# Edits to a minibinder against Csn2

The target is the type II-A CRISPR-associated protein Csn2 from Lactobacillus mulieris.

Target sequence: MVLITQDCLNSYLTKIISNLFENISEKHRNRIFDKWRQLSTDIQDIIFMTDLPIEVNENVDLKKLFKFDGIHFDDSVLSDPYAIIETVVKIHIECKLNSVVTFANVSHYLTKEQLNNLITFVNELNVPLILMEFSSPNFKVVSGDARVCYIDEDFVDWY

Starting binder sequence: NDDDFDFVFEFDDDGNLIRIPSGKDGEYLYDYLKKSKNKVFIIYSKNPEKAIKELKKLIKELKK

Folding the sequences together gives this model.
């Protein structure tokens, strides 16, 4: 199984976890720490029964906890190319990423209507997007909605 | 990533995934596109290496 856009989306998990860690309220942070201490006590009781000289680390690294908890994308999103692309755009907004979103050959995955919806969505949200079409199809985007560059063997044309 | 002016362009096995560099090169391109009227840049090319070369030219001009 090759879910090209799925692999792209998964590459963002580290950034999402960092954003969660940085933006969690002090109230929620303290509540998580209190529950973790309760869990650690239960684990320590189990360990105590073993007669081994081992112990539980009472301090939780919240960032590691987020990674351990299995934070992952909803399966319904992972099966829908448009939803994946839309989610990447939202991640750039939410995590305040200053890199350009780039996709290749989205015309293989999106209908013409979905592509137009994506362009409108991105323009309204003010998120830069580059689309590269290497096996260019018979349809072309109207230049008023997007800036278009055509590259052939002899020419580079910007519109 | 705060790489020097490296430009990394990755394709998957099907040639469908492209990763634009984040460091300084990505920031110049981001700022340029963010100020543009149109936020979407579409490049039609049968030659991925030439498309990458043109993006590098654009970034180089933005740095000038």

All structures and effects on binding described here are computational predictions, not measurements.

## Round 1: Ile18Thr and Leu33Asn

Ile18Thr with Leu33Asn gives a large predicted loss, and the starting sequence remains the working design. Binder Ile18, in a loop, originally rests on target Phe134, while Leu33 in helix 1 covers target Val100, Pro128 and Ile130. The variant cannot be placed reliably on the target. Polar side chains probably suit these nonpolar surfaces poorly, though either edit could be responsible.

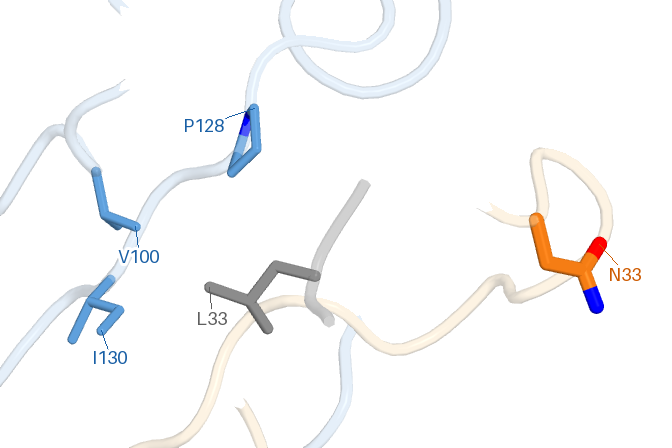
Leu33Asn, overlaid on the earlier pose near target Val100, Pro128 and Ile130, with the old side chain gray, the new one orange and target residues blue. These views use one predicted model apiece and draw its polar contacts as dashes; the text goes by what most predictions agree on, which may be fewer bonds.

## Round 2: Val40Ala and Phe41Leu

Predicted affinity increases with Val40Ala and Phe41Leu, and both enter the working design. They sit in the binder strand, which pairs with a target strand on each side. Ala40 still touches target Leu129 but gives up valine's packing against Ile119, Val122, Leu131 and Ala146. Leu41 keeps phenylalanine's contacts with target Ile130, Arg147 and Trp158, and backbone hydrogen bonds persist at both positions. Smaller side chains may let the strand settle more easily.

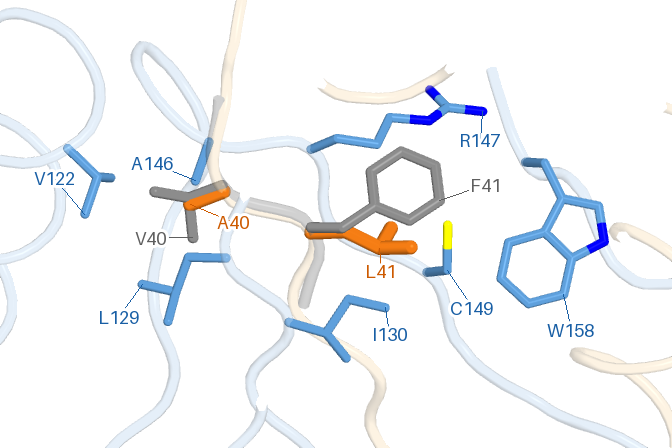
Val40Ala and Phe41Leu among target Val122, Leu129, Ile130, Arg147 and Trp158.

## Round 3: Leu17Met and Glu54Val

Leu17Met and Glu54Val leave computed binding about the same and are not kept. Binder loop residue Leu17 only grazes target Thr102, Phe103 and Ala104, and methionine finds no lasting partner. In helix 2, Val54 retains contact with target Ile151 and trades Val156 for Trp158, suggesting that the glutamate's charge is dispensable.

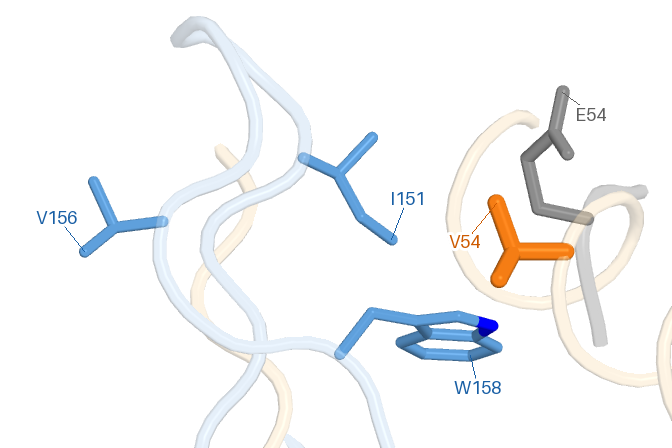
Glu54Val beside target Ile151, Val156 and Trp158.

## Round 4: Asn16Gln and Tyr32Met

The calculation is largely indifferent to Asn16Gln with Tyr32Met, so the working design stands. Binder loop position 16 has no consistent target contact in either form. In helix 1, Met32 brushes target Arg147, where tyrosine holds no stable contact in this comparison. Binder Leu29 loses its packing against target Val100 and Ile130 without an evident net cost.

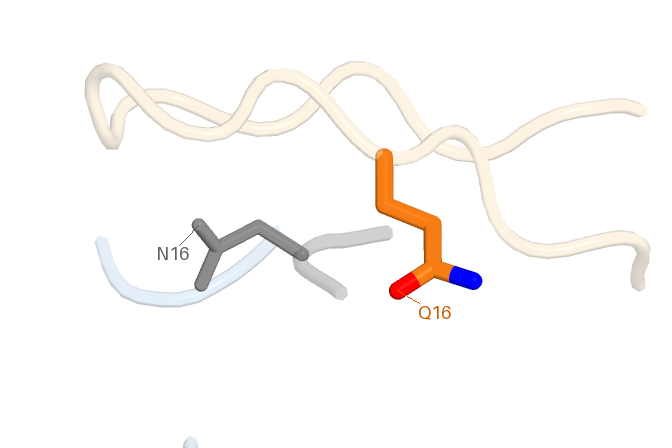
Asn16Gln, with the old binder overlaid on the new pose and no target residue near enough to draw.

## Round 5: Leu29Lys and Tyr30Arg

Computed binding goes down sharply with Leu29Lys and Tyr30Arg, and both are discarded. In binder helix 1, Leu29 covers target Val100 and Ile130, while Tyr30 lies across target Asn98, Ser99, Val100 and Pro128. Lysine disengages, arginine only skims Pro128, and the binder shifts, with its Ile20 and Leu33 also losing contacts. Charged side chains on this largely nonpolar patch are a plausible cause.

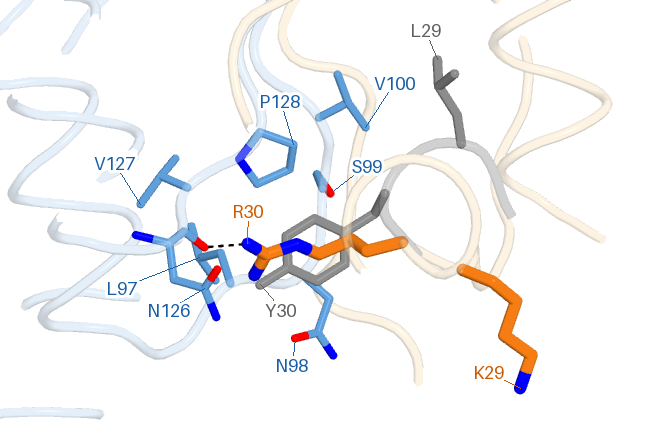
Leu29Lys and Tyr30Arg near target Asn98, Ser99, Val100 and Pro128.

## Round 6: Leu17Tyr and Ile20Ser

Leu17Tyr and Ile20Ser produce no clear change in predicted affinity and are set aside. Binder Tyr17 remains peripheral, lightly touching target Ile4. Further along the loop, Ser20 replaces isoleucine's packing against target Thr102 with a hydrogen bond to the Val100 backbone. The polar contact may compensate for the lost packing.

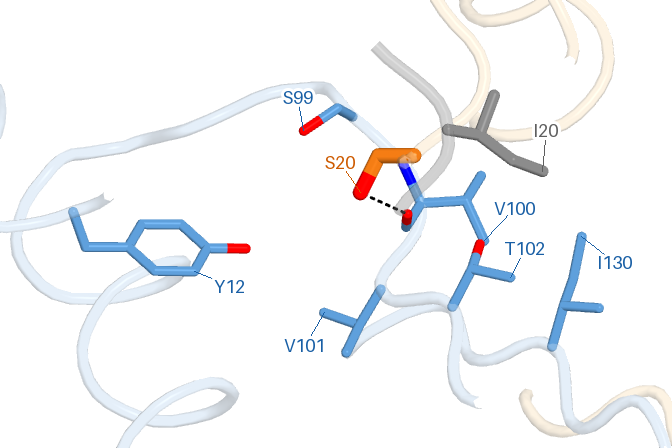
Ile20Ser near target Tyr12, Val100 and Thr102.

## Round 7: Asp14Leu and Tyr30Asn

With Asp14Leu and Tyr30Asn, computed binding holds roughly level, and neither is adopted. Binder loop position 14 has no persistent partner before or after. Asn30 still meets target Asn98 and Val100 but no longer reaches Ser99 or Pro128. An aromatic ring therefore seems unnecessary at this helix position.

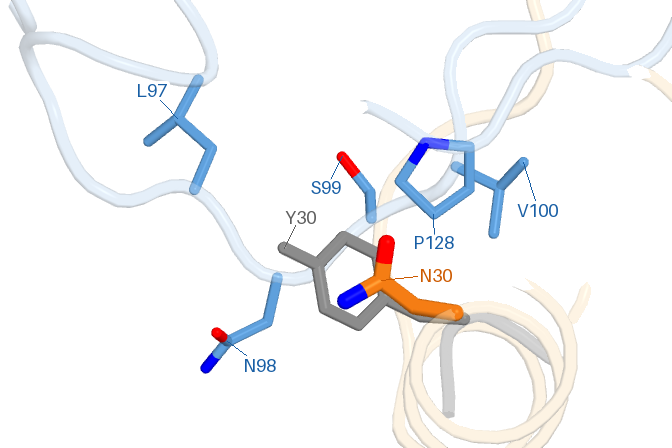
Tyr30Asn beside target Asn98, Ser99, Val100 and Pro128.

## Round 8: Ile42Tyr and Leu58Phe

Ile42Tyr with Leu58Phe is computed to be about neutral, leaving the working design unchanged. Binder Tyr42 preserves the strand's backbone bonds to target Arg147 and Cys149 and its packing against Leu131, while exchanging Val141 and Ala146 for Glu133 and Val148. In helix 2, Phe58 meets target Trp158 as leucine does. The added bulk appears tolerated, although binder Leu33 and Ile43 lose some packing.

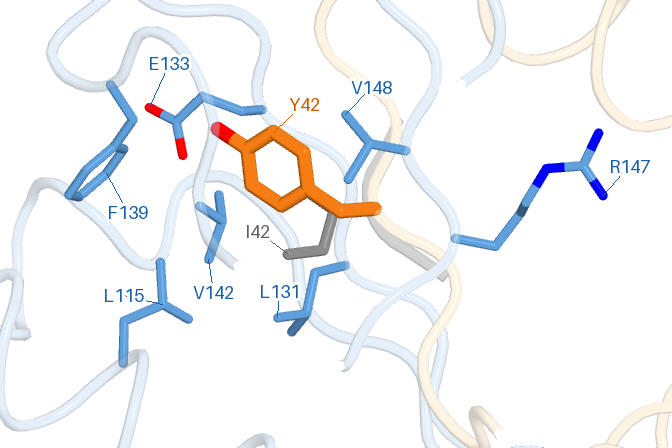
Ile42Tyr among target Leu131, Glu133, Arg147 and Val148.

## Round 9: Asn38Lys and Asn47Ser

Asn38Lys and Asn47Ser are favored by the calculation and carried forward. In the loop before the binder strand, Lys38 keeps asparagine's contacts with target Asp145 and Ala146 and adds a hydrogen bond to the Gly144 backbone. Its positive charge may also complement Asp145. Binder loop position 47 makes no regular target contact as either residue, so lysine is the more visible explanation, but its effect is not isolated.

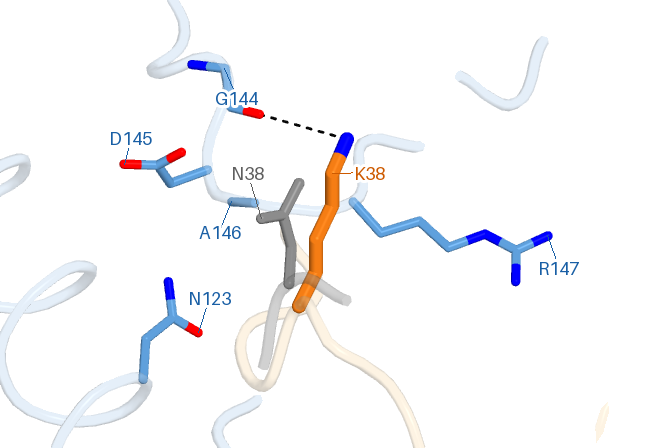
Asn38Lys near target Gly144, Asp145 and Ala146.

## Round 10: Leu17Thr and Lys34His

Predicted affinity is essentially unchanged by Leu17Thr and Lys34His, which are not retained. Binder position 17 has no stable contact in either form. In helix 1, His34 lies against target Asn126 and Pro128 as lysine does, and it hydrogen-bonds to Asn126, whose backbone is lysine's partner. These similar contacts may explain the similar result.

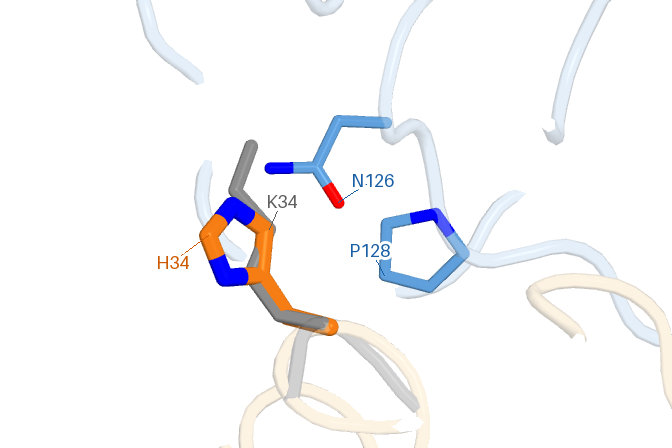
Lys34His beside target Asn126 and Pro128.

## Round 11: Lys38Tyr and Lys39Ile

Lys38Tyr and Lys39Ile bring a predicted loss, so both lysines stay. Binder Tyr38 lies along target Asp145, Ala146 and Arg147 but lacks the bond to Gly144. Binder Ile39 keeps backbone pairing with target Leu129 and adds packing against Val127 and Pro128, yet loses hydrogen bonds to Asn123 and Asn126. Extra packing apparently does not make up for this loop's polar contacts or charge.

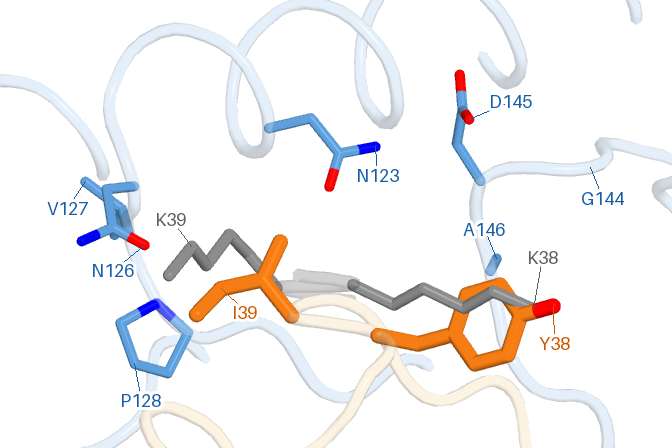
Lys38Tyr and Lys39Ile near target Asn123, Asn126, Gly144 and Asp145.

## Round 12: Lys34Gln and Ala51Gln

Neither a predicted gain nor a loss is apparent for Lys34Gln with Ala51Gln, and the working design stands. Binder Gln34 keeps contact with target Pro128 but loses Asn126. In helix 2, Ala51 scarcely reaches target Phe134 and Ile151, whereas the longer glutamine presses against Met132 and hydrogen-bonds to the Glu133 backbone. The edits may offset each other, or each may matter little.

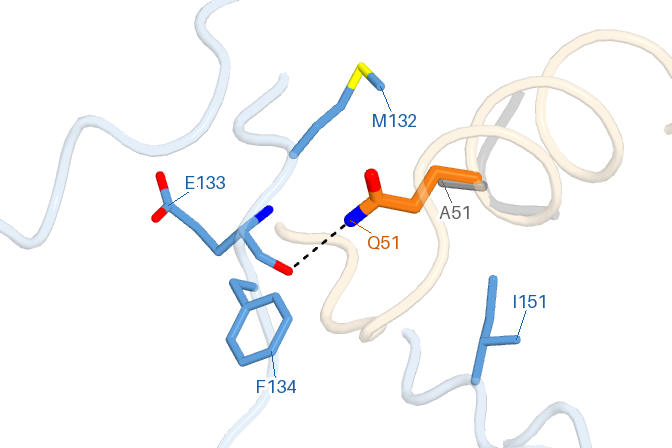
Ala51Gln among target Met132, Glu133, Phe134 and Ile151.

## Round 13: Lys38Pro and Lys50Glu

The calculation disfavors Lys38Pro with Lys50Glu, and the pair is dropped. Binder Pro38 contacts target Asp145, Ala146 and Arg147 but cannot donate lysine's hydrogen bond to Gly144. In helix 2, Glu50 makes only glancing contact with target Ile151, against which lysine rests. It may also bring negative charge near target Asp152 and Glu153, so either edit could contribute.

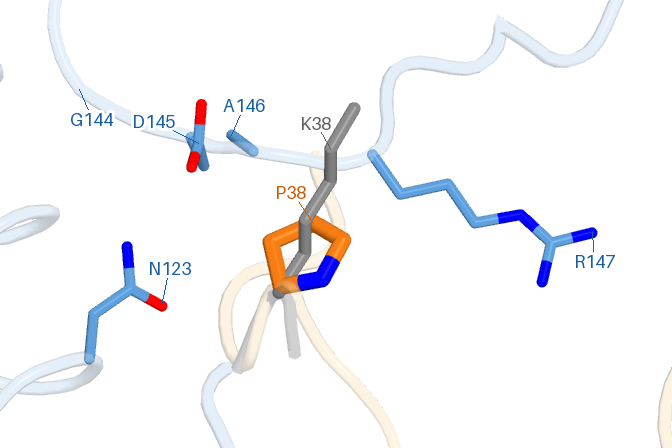
Lys38Pro beside target Gly144, Asp145, Ala146 and Arg147.

## Round 14: Pro21Gly and Lys39Glu

Predicted affinity decreases with Pro21Gly and Lys39Glu, and neither is kept. Binder Pro21 sits against target Thr102; glycine loses that contact and may loosen the loop. Binder Glu39 retains its backbone bonds to target Asn123 and Leu129 but loses the hydrogen bond to Asn126 and packing against Val122 and Asn123. New contacts with target Arg147 elsewhere evidently do not compensate.

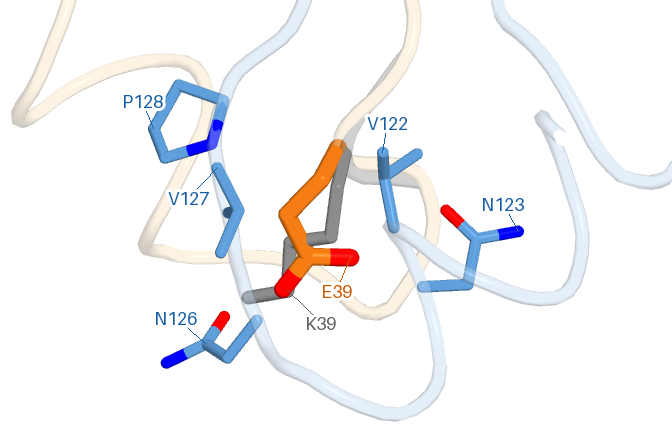
Lys39Glu near target Val122, Asn123, Asn126 and Pro128.

## Round 15: Lys39Gln and Ile42Asn

Lys39Gln with Ile42Asn is computed to be unfavorable and is not carried forward. Binder Gln39 preserves most of lysine's contacts but hydrogen-bonds to the backbone of target Val127 instead of to Asn126. In the strand, Asn42 keeps its backbone pairing and contact with target Leu131 while losing Ala146. An amide in this nonpolar setting may be costly, as may the removal of Lys39.

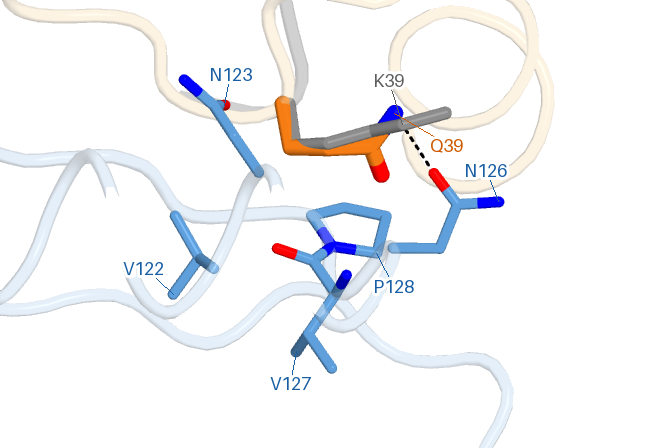
Lys39Gln near target Val122, Asn123, Asn126 and Val127.

## Round 16: Tyr44Leu and Lys50Asn

Computed binding goes down with Tyr44Leu and Lys50Asn, so the working design is retained. Leu44 maintains the binder strand's backbone pairing and packing against target Glu133, Val148 and Tyr150, and adds Phe139. However, it lacks the hydroxyl that lets tyrosine bond to the backbone of target Val141. The shorter binder Asn50 hardly reaches target Ile151. Either lost interaction could account for the result.

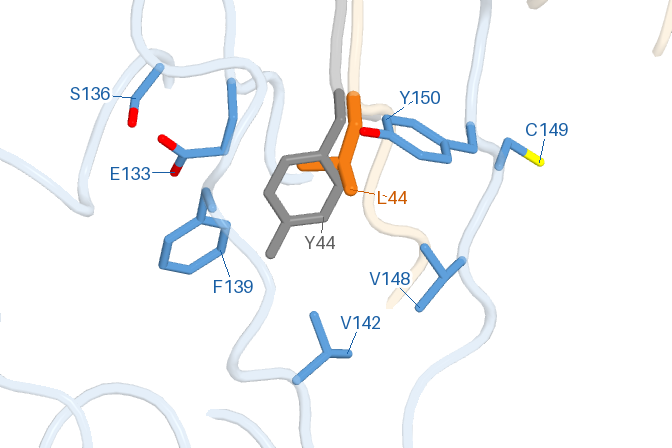
Tyr44Leu among target Glu133, Phe139, Val148 and Tyr150.

## Round 17: Ile20Gln and Ser22Gln

Ile20Gln and Ser22Gln yield a predicted gain and join the working design. Binder Ile20 touches target Cys8 at this stage, whereas Gln20 lies against target Tyr12 and Thr102 and hydrogen-bonds to the Thr102 backbone. The backbone of binder Ile18 also gains a bond to target Thr5, while binder position 22 has no lasting contact either way. Glutamine's reach may allow both packing and hydrogen bonding, where Ser20 offers only the latter, although a contribution from Gln22 cannot be excluded.

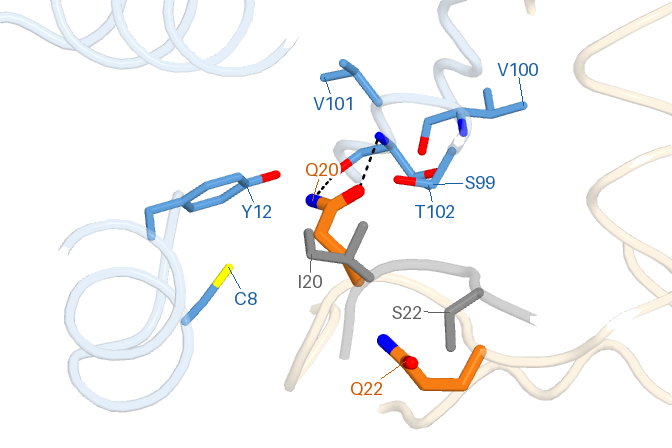
Ile20Gln and Ser22Gln near target Cys8, Tyr12 and Thr102.

## Round 18: Pro21Met and Leu29Asn

Pro21Met and Leu29Asn are strongly disfavored by the calculation and are discarded. In the working design, Pro21 contacts target Thr102, and Leu29 covers target Val100 and Ile130. No dependable bound arrangement emerges for the variant, so its contacts are unknown. Loss of loop rigidity or of a hydrophobic helix residue could be responsible, the latter echoing round 5.

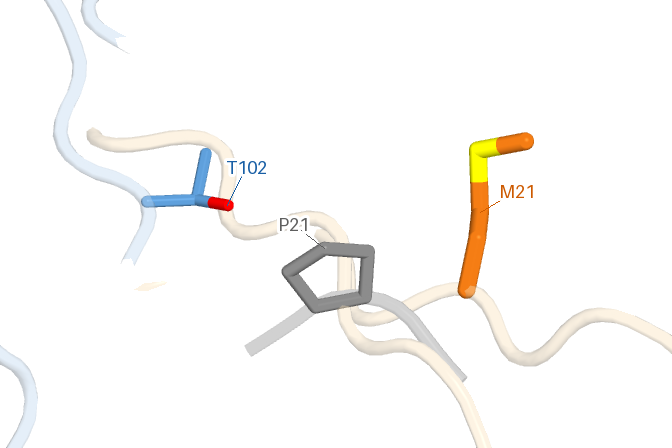
Pro21Met, overlaid on the earlier pose beside target Thr102.

## Round 19: Phe9His and Ile43Lys

Predicted affinity decreases steeply with Phe9His and Ile43Lys, and neither is adopted. Binder loop residue Phe9 rests on target Met132. In the strand, Ile43 touches target Ile151 and pairs with the backbones of Leu131 and Glu133. The variant's placement is too uncertain to assign contacts. Burying a charge in the paired strand is a plausible cause, though the more polar histidine may also matter.

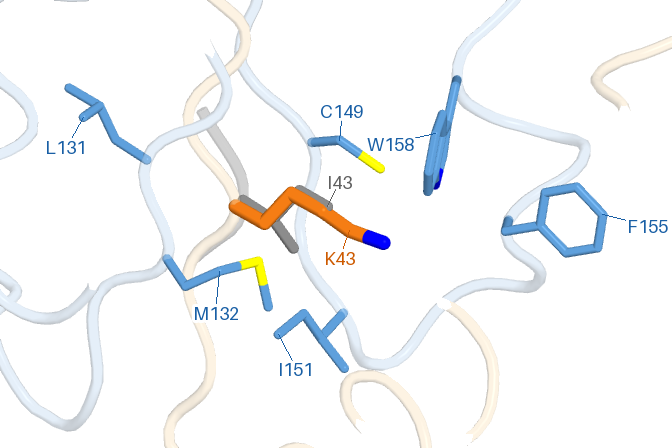
Ile43Lys near target Leu131, Met132, Ile151 and Trp158.

## The resulting design

The best design overall is that of round 17, with a large predicted gain over the start. It carries Ile20Gln, Ser22Gln, Asn38Lys, Val40Ala, Phe41Leu and Asn47Ser.

Final binder sequence: NDDDFDFVFEFDDDGNLIRQPQGKDGEYLYDYLKKSKKKALIIYSKSPEKAIKELKKLIKELKK

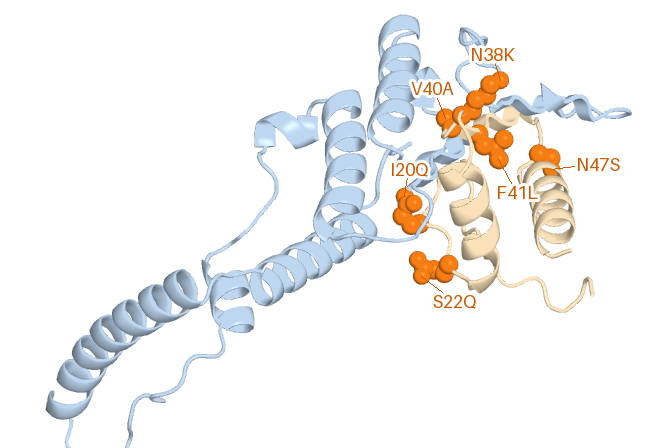
The final complex, with the target pale blue, the binder pale orange and side chains that differ from the start as orange spheres.

## What the predictions favor

The modelled interface centers on binder residues 40 to 45, a strand whose backbone pairs with target Leu129 to Glu133 on one side and Arg147 to Ile151 on the other. The predictions favor alanine and leucine together at binder positions 40 and 41, isoleucine or tyrosine at 42, and retention of Ile43 and Tyr44.

Just before the strand, they favor binder Lys38 and Lys39, which hydrogen-bond to target Gly144 and Asn126, respectively. Elsewhere in the binder, they favor hydrophobic Leu29 and Leu33 facing the target patch around Val100, Pro128 and Ile130, Phe9 against target Met132, Gln20 and Pro21 at target Thr102, and the long Lys50 side chain against target Ile151. Binder positions 14, 16, 17, 32, 34 and 54 appear tolerant of the substitutions tried.

The largest predicted losses accompany polar or charged replacements at binder positions 29, 33 and 43, making these the main changes to avoid. Every variant that replaces Lys38, Lys39 or Lys50 also lowers computed binding. Because all edits come in pairs, each preference for a single position remains an inference.